The binder covered a mostly helical, largely hydrophobic surface, with a few polar and charged side chains around its rim. This surface belongs to the transmembrane protein 256 homolog from Mesangiospermae, and the binder was a nanobody (VHH). No experiments informed this work: structures and effects on binding were all predicted by computation.

Target sequence: MRMVIPTDPMLWHKVAAVSGVAALGLGTYGAHMFRPQNPRYKEIWQTASLYHLVHTAALVGAPITKRPNIFGGLLTTGIVLFSGTCYTVAYLEDRKFSSPAPIGGFAFIAAWASLLF

Starting nanobody sequence: EVQLVESGGRLVRTGGSLRLSCAASGRTEIILIMGWFRQAPGKEREVVAAIVPKFGATWHADFVKGRFTISRDNAKNTVYLQMNSLKPEDTAVYYCAAIAAVSDFSASLYWGQGTQVTVSS

Predicted structure:
């Protein structure tokens, strides 16, 4: 899988802004409106929300890193594949859609590792 | 490019041990992370363990914690998965994966072809 990232100097701040608004909306929904039949799925939603918000905050810092497009791209991939998958699984209460989440987790780890290079 | 070749998968008894190897070749200096995934028949592919080769930092999934250990031999550009206390549930095709920074602007995910591990009762 190859990621192609645009070179807009403000890109990662814009991505973080959009992701941050989405994370707050989804977190508010999860806290106040999401009432799954099996309460385990509320825990899955909460995990998705935590990872979404934490890595969104990290995106704000991407422009000051050595390789902003690697860090930002991998974080964004992780948010979409990990948190997005977890939100979907929780909402549908059906784990058959969970297969992208492990790749999202791998991308998150790669993002943090990229800061060491 | 980066190429990954797994080896070491075979049939072992419950409670046994096995070491998988993943040899990386090509532009190995751009590898950010290597790891092991597994996929049992009819199940989703899942991450087992990961390592940052340059610094040796490791991560292991909870379902293998204490039983499997990922490691690296930098001189050989090879990553290992030491698998102890094997259970029938560990039966799967094990895949090596790597994310590499192919340019300042992109990263790529690379997969090996997989090696079969079968754990018998």
């Amino acid at each position: 899988m190859r990621m192609v990232i645009p070179t807009d100097p403000m890109l990662w701040h814009k991505v973080a802004a959009v992701s941050g608004v989405a994370a707050l909306g989804l977190g508010t929904y999860g806290a106040h409106m999401f009432r799954p039949q099996n309460p385990r799925y509320k825990e899955i939603w909460q995990t998705a929300s935590l990872y979404h918000l934490v890595h969104t905050a990290a995106l704000v810092g991407a422009p000051i890193t050595k390789r902003p497009n690697i860090f930002g791209g991998l974080l964004t991939t992780g948010i979409v594949l990990f948190s997005g998958t977890c939100y979907t699984v929780a909402y549908l209460e059906d784990r058959k859609f969970s297969s992208p989440a492990p790749i999202g987790g791998f991308a998150f780890i790669a993002a943090w590792a990229s800061l060491l290079f | 490019e980066v190429q990954l070749v797994e080896s070491g998968g075979r049939l072992v008894r419950t409670g046994g041990s096995l070491r998988l190897s993943c040899a990386a070749s090509g532009r190995t200096e751009i590898i950010l992370i290597m790891g092991w995934f597994r996929q049992a028949p009819g199940k989703e592919r899942e991450v087992v363990a990961a390592i940052v080769p340059k610094f040796g930092a490791t991560w292991h999934a909870d379902f293998v914690k204490g039983r499997f250990t990922i490691s690296r031999d930098n001189a050989k550009n090879t990553v290992y998965l030491q698998m102890n206390s094997l259970k029938p549930e560990d039966t799967a095709v094990y895949y090596c994966a790597a994310i590499a920074a192919v340019s300042d602007f992109s990263a790529s995910l690379y997969w090996g072809q997989g090696t079969q591990v079968t754990v018998s009762s």

Numbering is sequential along each chain and follows no antibody scheme. The starting nanobody met the target through its variable loops, CDR1, CDR2 and CDR3, and through part of its framework. Each step was made from, and compared with, the best design so far, called the reference.

Step 1 made the substitution A107D in CDR3, where the alanine had rested against target L74. The variant was far inferior by the score and could not be placed on the target with confidence. Aspartate is both larger than alanine and charged, so crowding or the cost of burying a charge beside leucine may have been responsible.

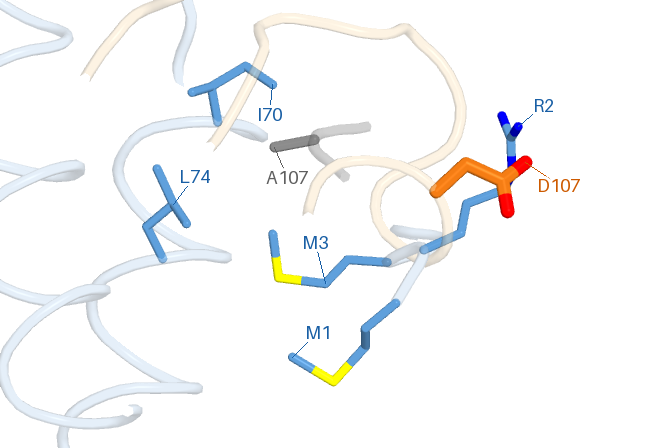
A107D laid onto the reference pose, with the old side chain in gray, the new one in orange and target residues, including I70 and L74, in blue. These views use one predicted model apiece and draw its polar contacts as dashes; the text counts only contacts that most of the models share.

Step 2 combined G35I+V52Y. In CDR1, G35 had grazed target F106, while V52 in CDR2 had sat against target A113. By the score the pair was far inferior, and no reliable binding arrangement emerged. Both substitutions added bulk facing the target helix, which suggests crowding, though their effects could not be separated.

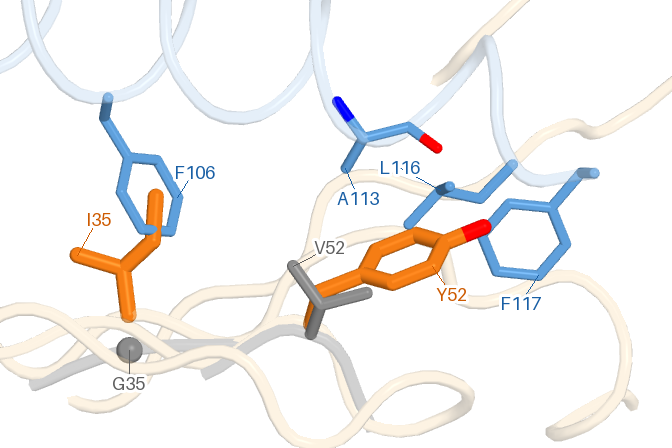
G35I+V52Y laid onto the reference pose, with target F106, A113, L116 and F117.

In step 3, K54I+W59I changed two CDR2 residues: K54 had lain against target F117, and W59 against target I109. This variant proved far inferior by the score, and its position on the target was uncertain. Isoleucine may have lacked the reach of lysine, the broad ring of tryptophan, or both.

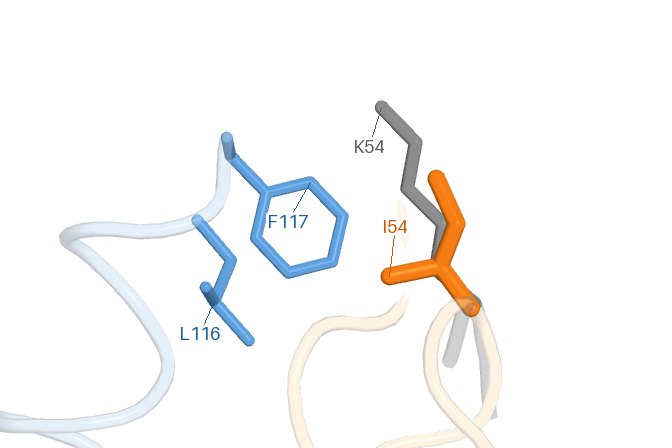
K54I overlaid on the reference pose beside target L116 and F117.

Step 4 introduced S103F at a CDR3 serine that had only brushed target I70. The score rated it far inferior. No dependable model of the complex resulted, so contacts could not explain the loss, although a large ring might have disturbed the shape of the loop.

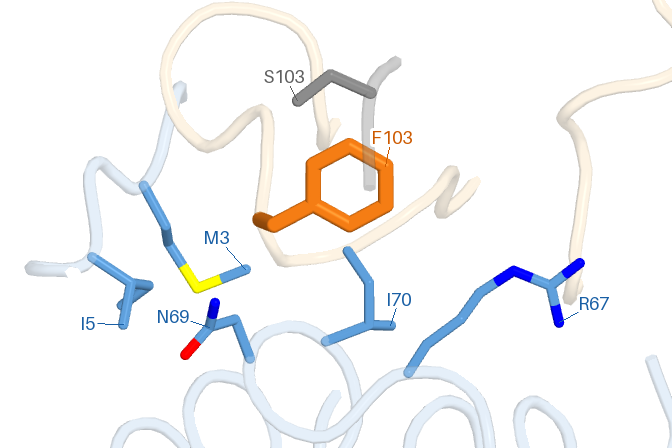
S103F overlaid on the reference pose near target R67, N69 and I70.

Step 5 tested G35M alone, replacing the glycine that lay just within reach of target F106. It was far inferior by the score, with no trustworthy placement of the binder. Glycine has no side chain, and the results with methionine here and isoleucine earlier were both consistent with the target ring needing that space.

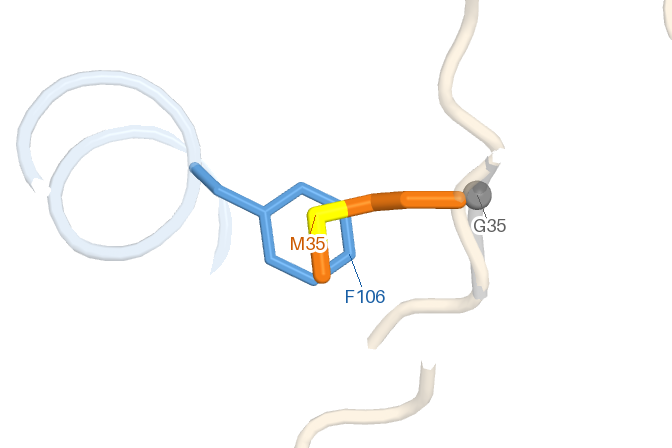
G35M laid onto the reference pose next to target F106.

In step 6, I33Y replaced a CDR1 isoleucine that had nestled against target F106, I109 and A110. The result was far inferior by the score, and the binding geometry was left unresolved. A rigid tyrosine ring was probably too large to fit so close to the helix.

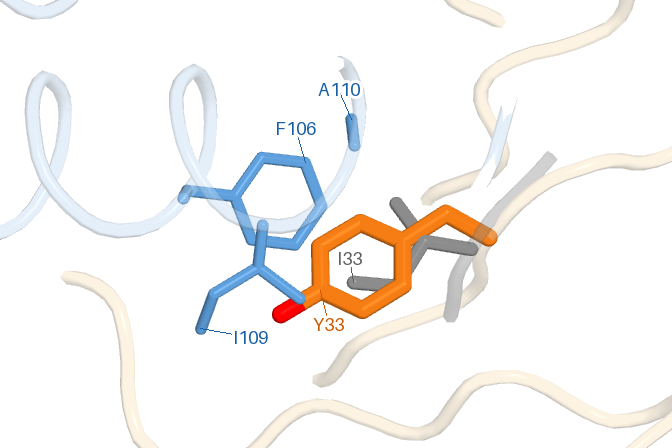
I33Y with target F106, I109 and A110.

Step 7 returned to the alanine beside target L74 with A107L. The variant came out far inferior by the score and lacked a convincing fit to the target. Since hydrophobic leucine and charged aspartate both fared badly, limited room was a likelier explanation than charge alone.

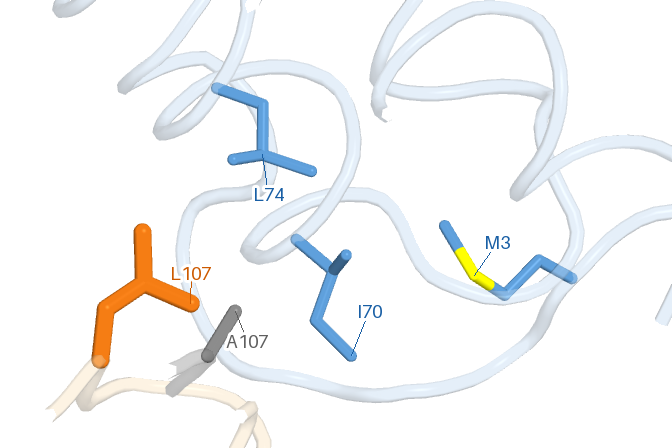
A107L with target M3, I70 and L74.

Step 8 made F105R in CDR3, where phenylalanine had leaned on target T7 and N69. This variant was superior by the score and replaced the starting design as the reference. The arginine only skimmed target M3, I5, T7, N69 and I70, but the neighbouring binder residue D104 gained a salt bridge to target R67. A polar side chain may have suited this rim better than an aromatic ring, or allowed the loop to settle differently.

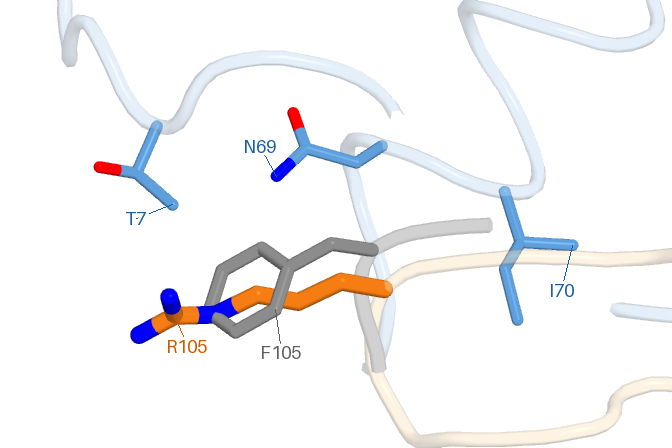
F105R with target T7, N69 and I70.

Step 9 reversed the charge of that loosely engaged arginine with R105D. The score rated the variant superior, and D105 was carried forward. The aspartate sat against target N69 and formed a hydrogen bond with it. A short side chain with a defined polar partner probably offered more than a long, flexible one making glancing contacts.

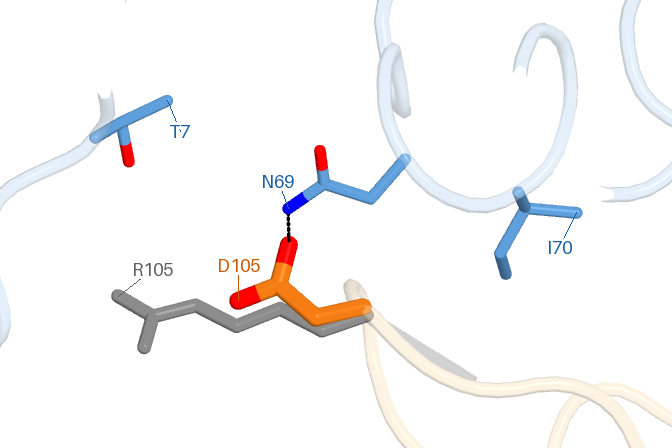
R105D with target T7, N69 and I70.

In step 10, K54V replaced the CDR2 lysine lying against target F117. It was far inferior by the score. The valine contacted target A113, L116 and F117, but the binder shifted. Binder V52 gained target F106 and A110, and binder F55 gained I109, while binder L32, I33 and F37 lost target A110, I109 and P102, respectively. As may also have happened with isoleucine, a shorter, branched side chain seemed to upset the wider fit.

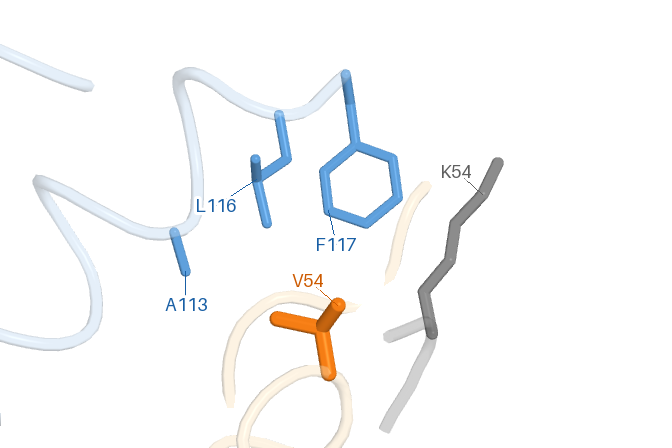
K54V with target A113, L116 and F117.

Step 11 paired I33A+A101I. Binder I33 had contacted target F106, I109 and A110, and A101 in CDR3 had scarcely reached target I70. Together they were superior by the score, and both entered the reference. A33 kept target F106 and A110 but gave up I109, while I101 settled against target R67 and I70. The gain could have come from fuller packing at position 101, less crowding at position 33, or both, since neither substitution was tested alone.

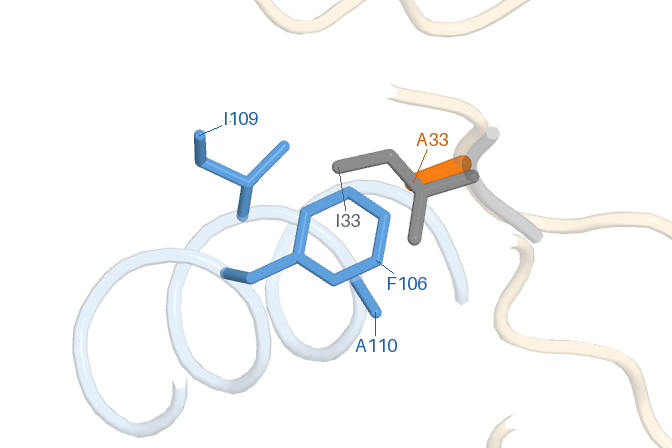
I33A with target F106, I109 and A110.

Step 12 made S106Q at a CDR3 serine in faint contact with target I70. The score was essentially unchanged, and the reference kept its serine. Glutamine also only grazed I70, so its extra length apparently found nothing useful to engage.

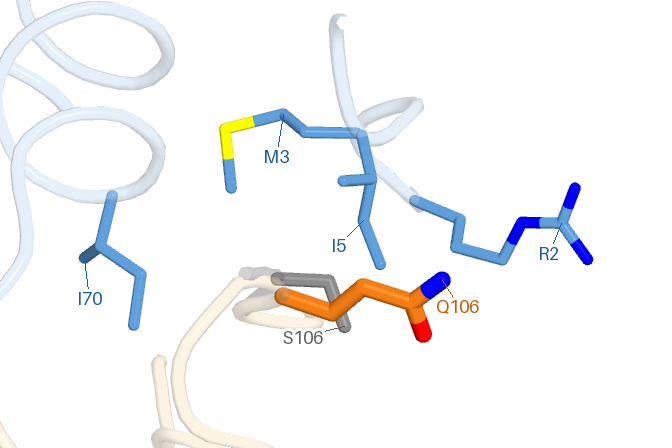
S106Q with target R2, M3, I5 and I70.

Step 13 brought D104P+S108D into CDR3. D104 had formed the salt bridge to target R67, whereas S108 had no consistent partner. The variant scored about level with the reference and was not adopted. Proline lost the bridge and merely brushed target R67 and I70, while D108 lay against target M1 and hydrogen-bonded to its backbone. Either the new bond offset the lost bridge, or neither mattered much.

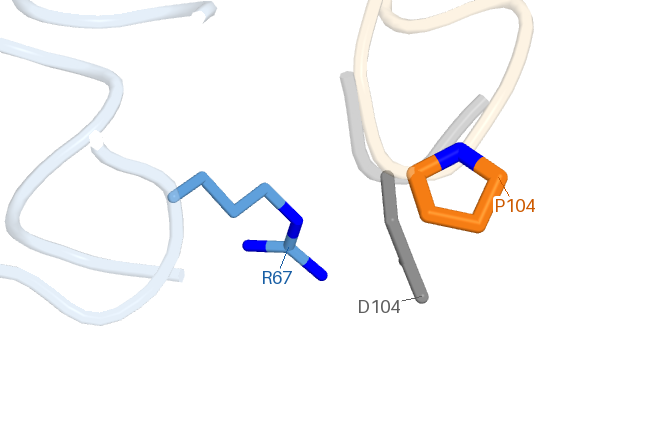
D104P with target R67.

In step 14, I101L exchanged the isoleucine resting on target R67 and I70 for its isomer. The two were comparable by the score, so I101 stayed. Leucine kept the same partners, and binder D104 added packing against target R67. The position seemed to accept a medium-sized hydrophobic side chain with either branching pattern.

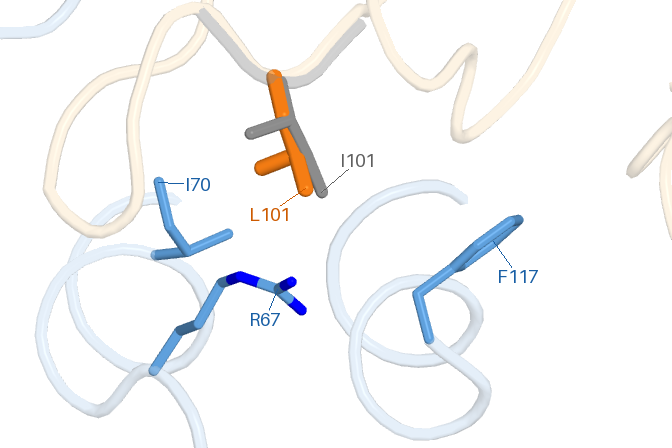
I101L with target R67, I70 and F117.

Step 15 tested D105N at the aspartate hydrogen-bonded to target N69. The score hardly moved, and the reference retained D105. Asparagine preserved both the packing and the hydrogen bond, which suggested that a compact polar group mattered more here than negative charge.

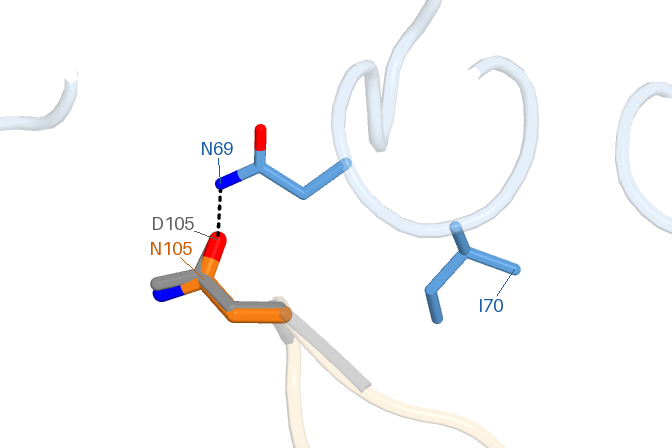
D105N with target N69 and I70.

Step 16 made A98V at a CDR3 alanine on the fringe of target F106. By the score it was on a par with the reference, which stayed as it was. Valine made equally little contact with the ring, and binder K54 picked up target L116 without evident benefit. The added bulk probably lay mostly outside the interface.

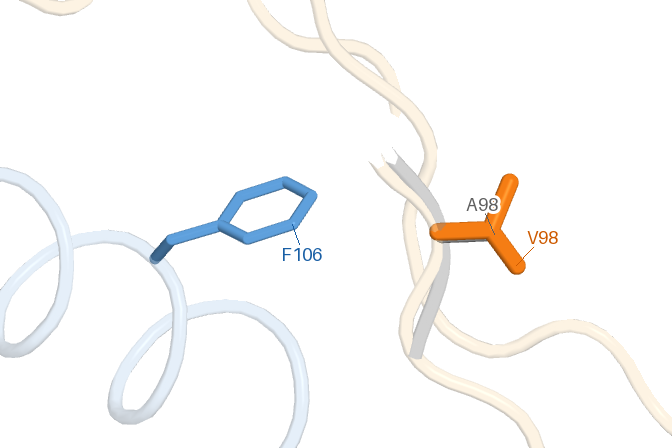
A98V with target F106.

In step 17, A97Y enlarged the adjacent alanine, which had sat directly against target F106. The variant was far inferior by the score. Tyrosine still met F106, but binder D105 lost its hydrogen bond to target N69. Accommodating the ring may have displaced CDR3 enough to disturb a contact farther along the loop.

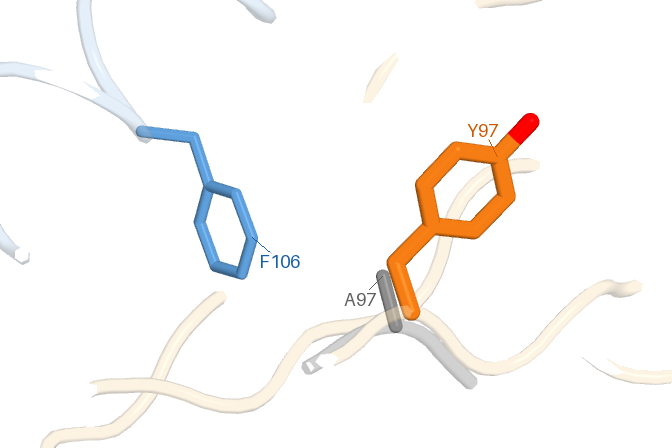
A97Y with target F106.

Step 18 introduced I99L in CDR3, where the reference's isoleucine had pressed against target F106 and A110. The score rated it inferior, and I99 was kept. Leucine retained both partners and also reached target L74, so the contacts did not explain the decline. Isoleucine's branching close to the backbone may have suited the local shape better.

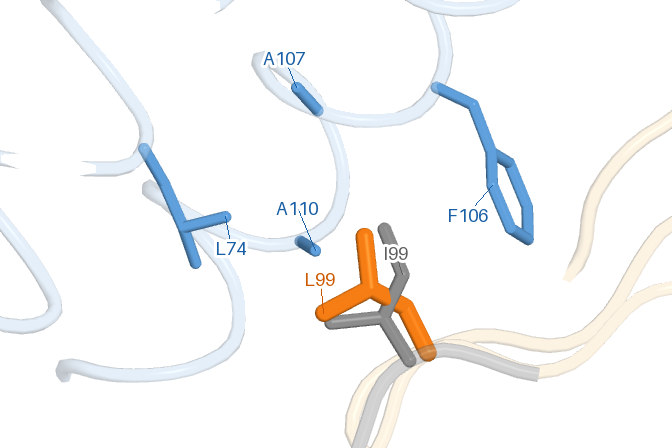
I99L with target L74, F106, A107 and A110.

Step 19 made M34V at a CDR1 methionine with only marginal contact to target F106. There was no appreciable difference by the score, and the substitution was not carried forward. Valine was just as peripheral, consistent with this side chain contributing little to the interface.

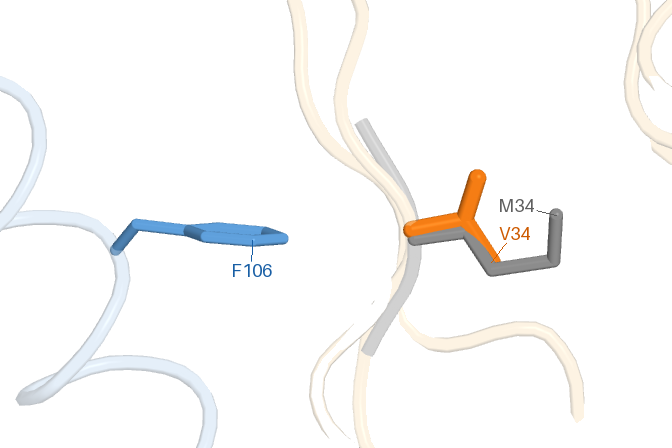
M34V with target F106.

The best design overall was the reference established at step 11. It carried I33A+A101I+F105D relative to the starting nanobody, was far superior to it by the score, and had a confidently predicted interface.

Final nanobody sequence: EVQLVESGGRLVRTGGSLRLSCAASGRTEIILAMGWFRQAPGKEREVVAAIVPKFGATWHADFVKGRFTISRDNAKNTVYLQMNSLKPEDTAVYYCAAIAIVSDDSASLYWGQGTQVTVSS

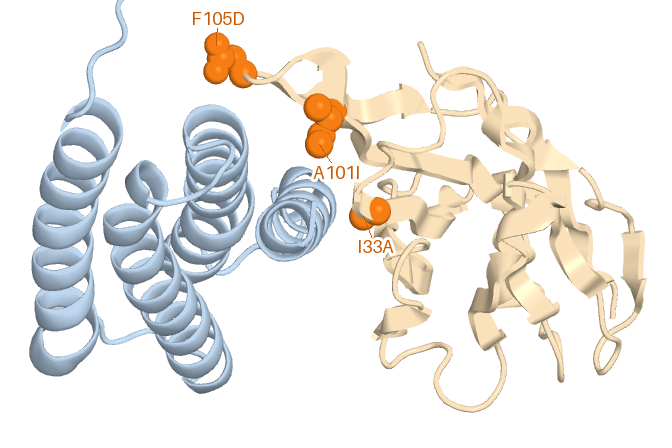
The whole final complex, with the target in pale blue, the binder in pale orange and the side chains that differ from the start as orange spheres.

The predictions favored a close hydrophobic fit around target F106, supplied by binder A33, F37, A50, A97, I99 and L109. Toward one end of that helix, binder L32, V52, K54 and F55 together covered target A110, A113, L116 and F117. Toward the other, framework F37 and V47 met target P102, and framework E44 hydrogen-bonded to target S99. Several of these binder positions were never varied, so their roles rested on modelled contacts alone.

At the rim, the favored designs had isoleucine or leucine at binder position 101, against target R67 and I70, in combination with alanine at position 33. Position 105 did best with a short hydrogen-bonding side chain, aspartate or asparagine, facing target N69. The salt bridge from binder D104 to target R67 was dispensable, at least when S108D accompanied its loss.

The predictions also favored keeping lysine at binder position 54 and isoleucine at 99, since extra contacts there did not bring a better score. They disfavored phenylalanine at 103 and, most consistently, added bulk at 33, 35, 97 and 107, where small residues appeared to leave room for the target's own hydrophobic side chains.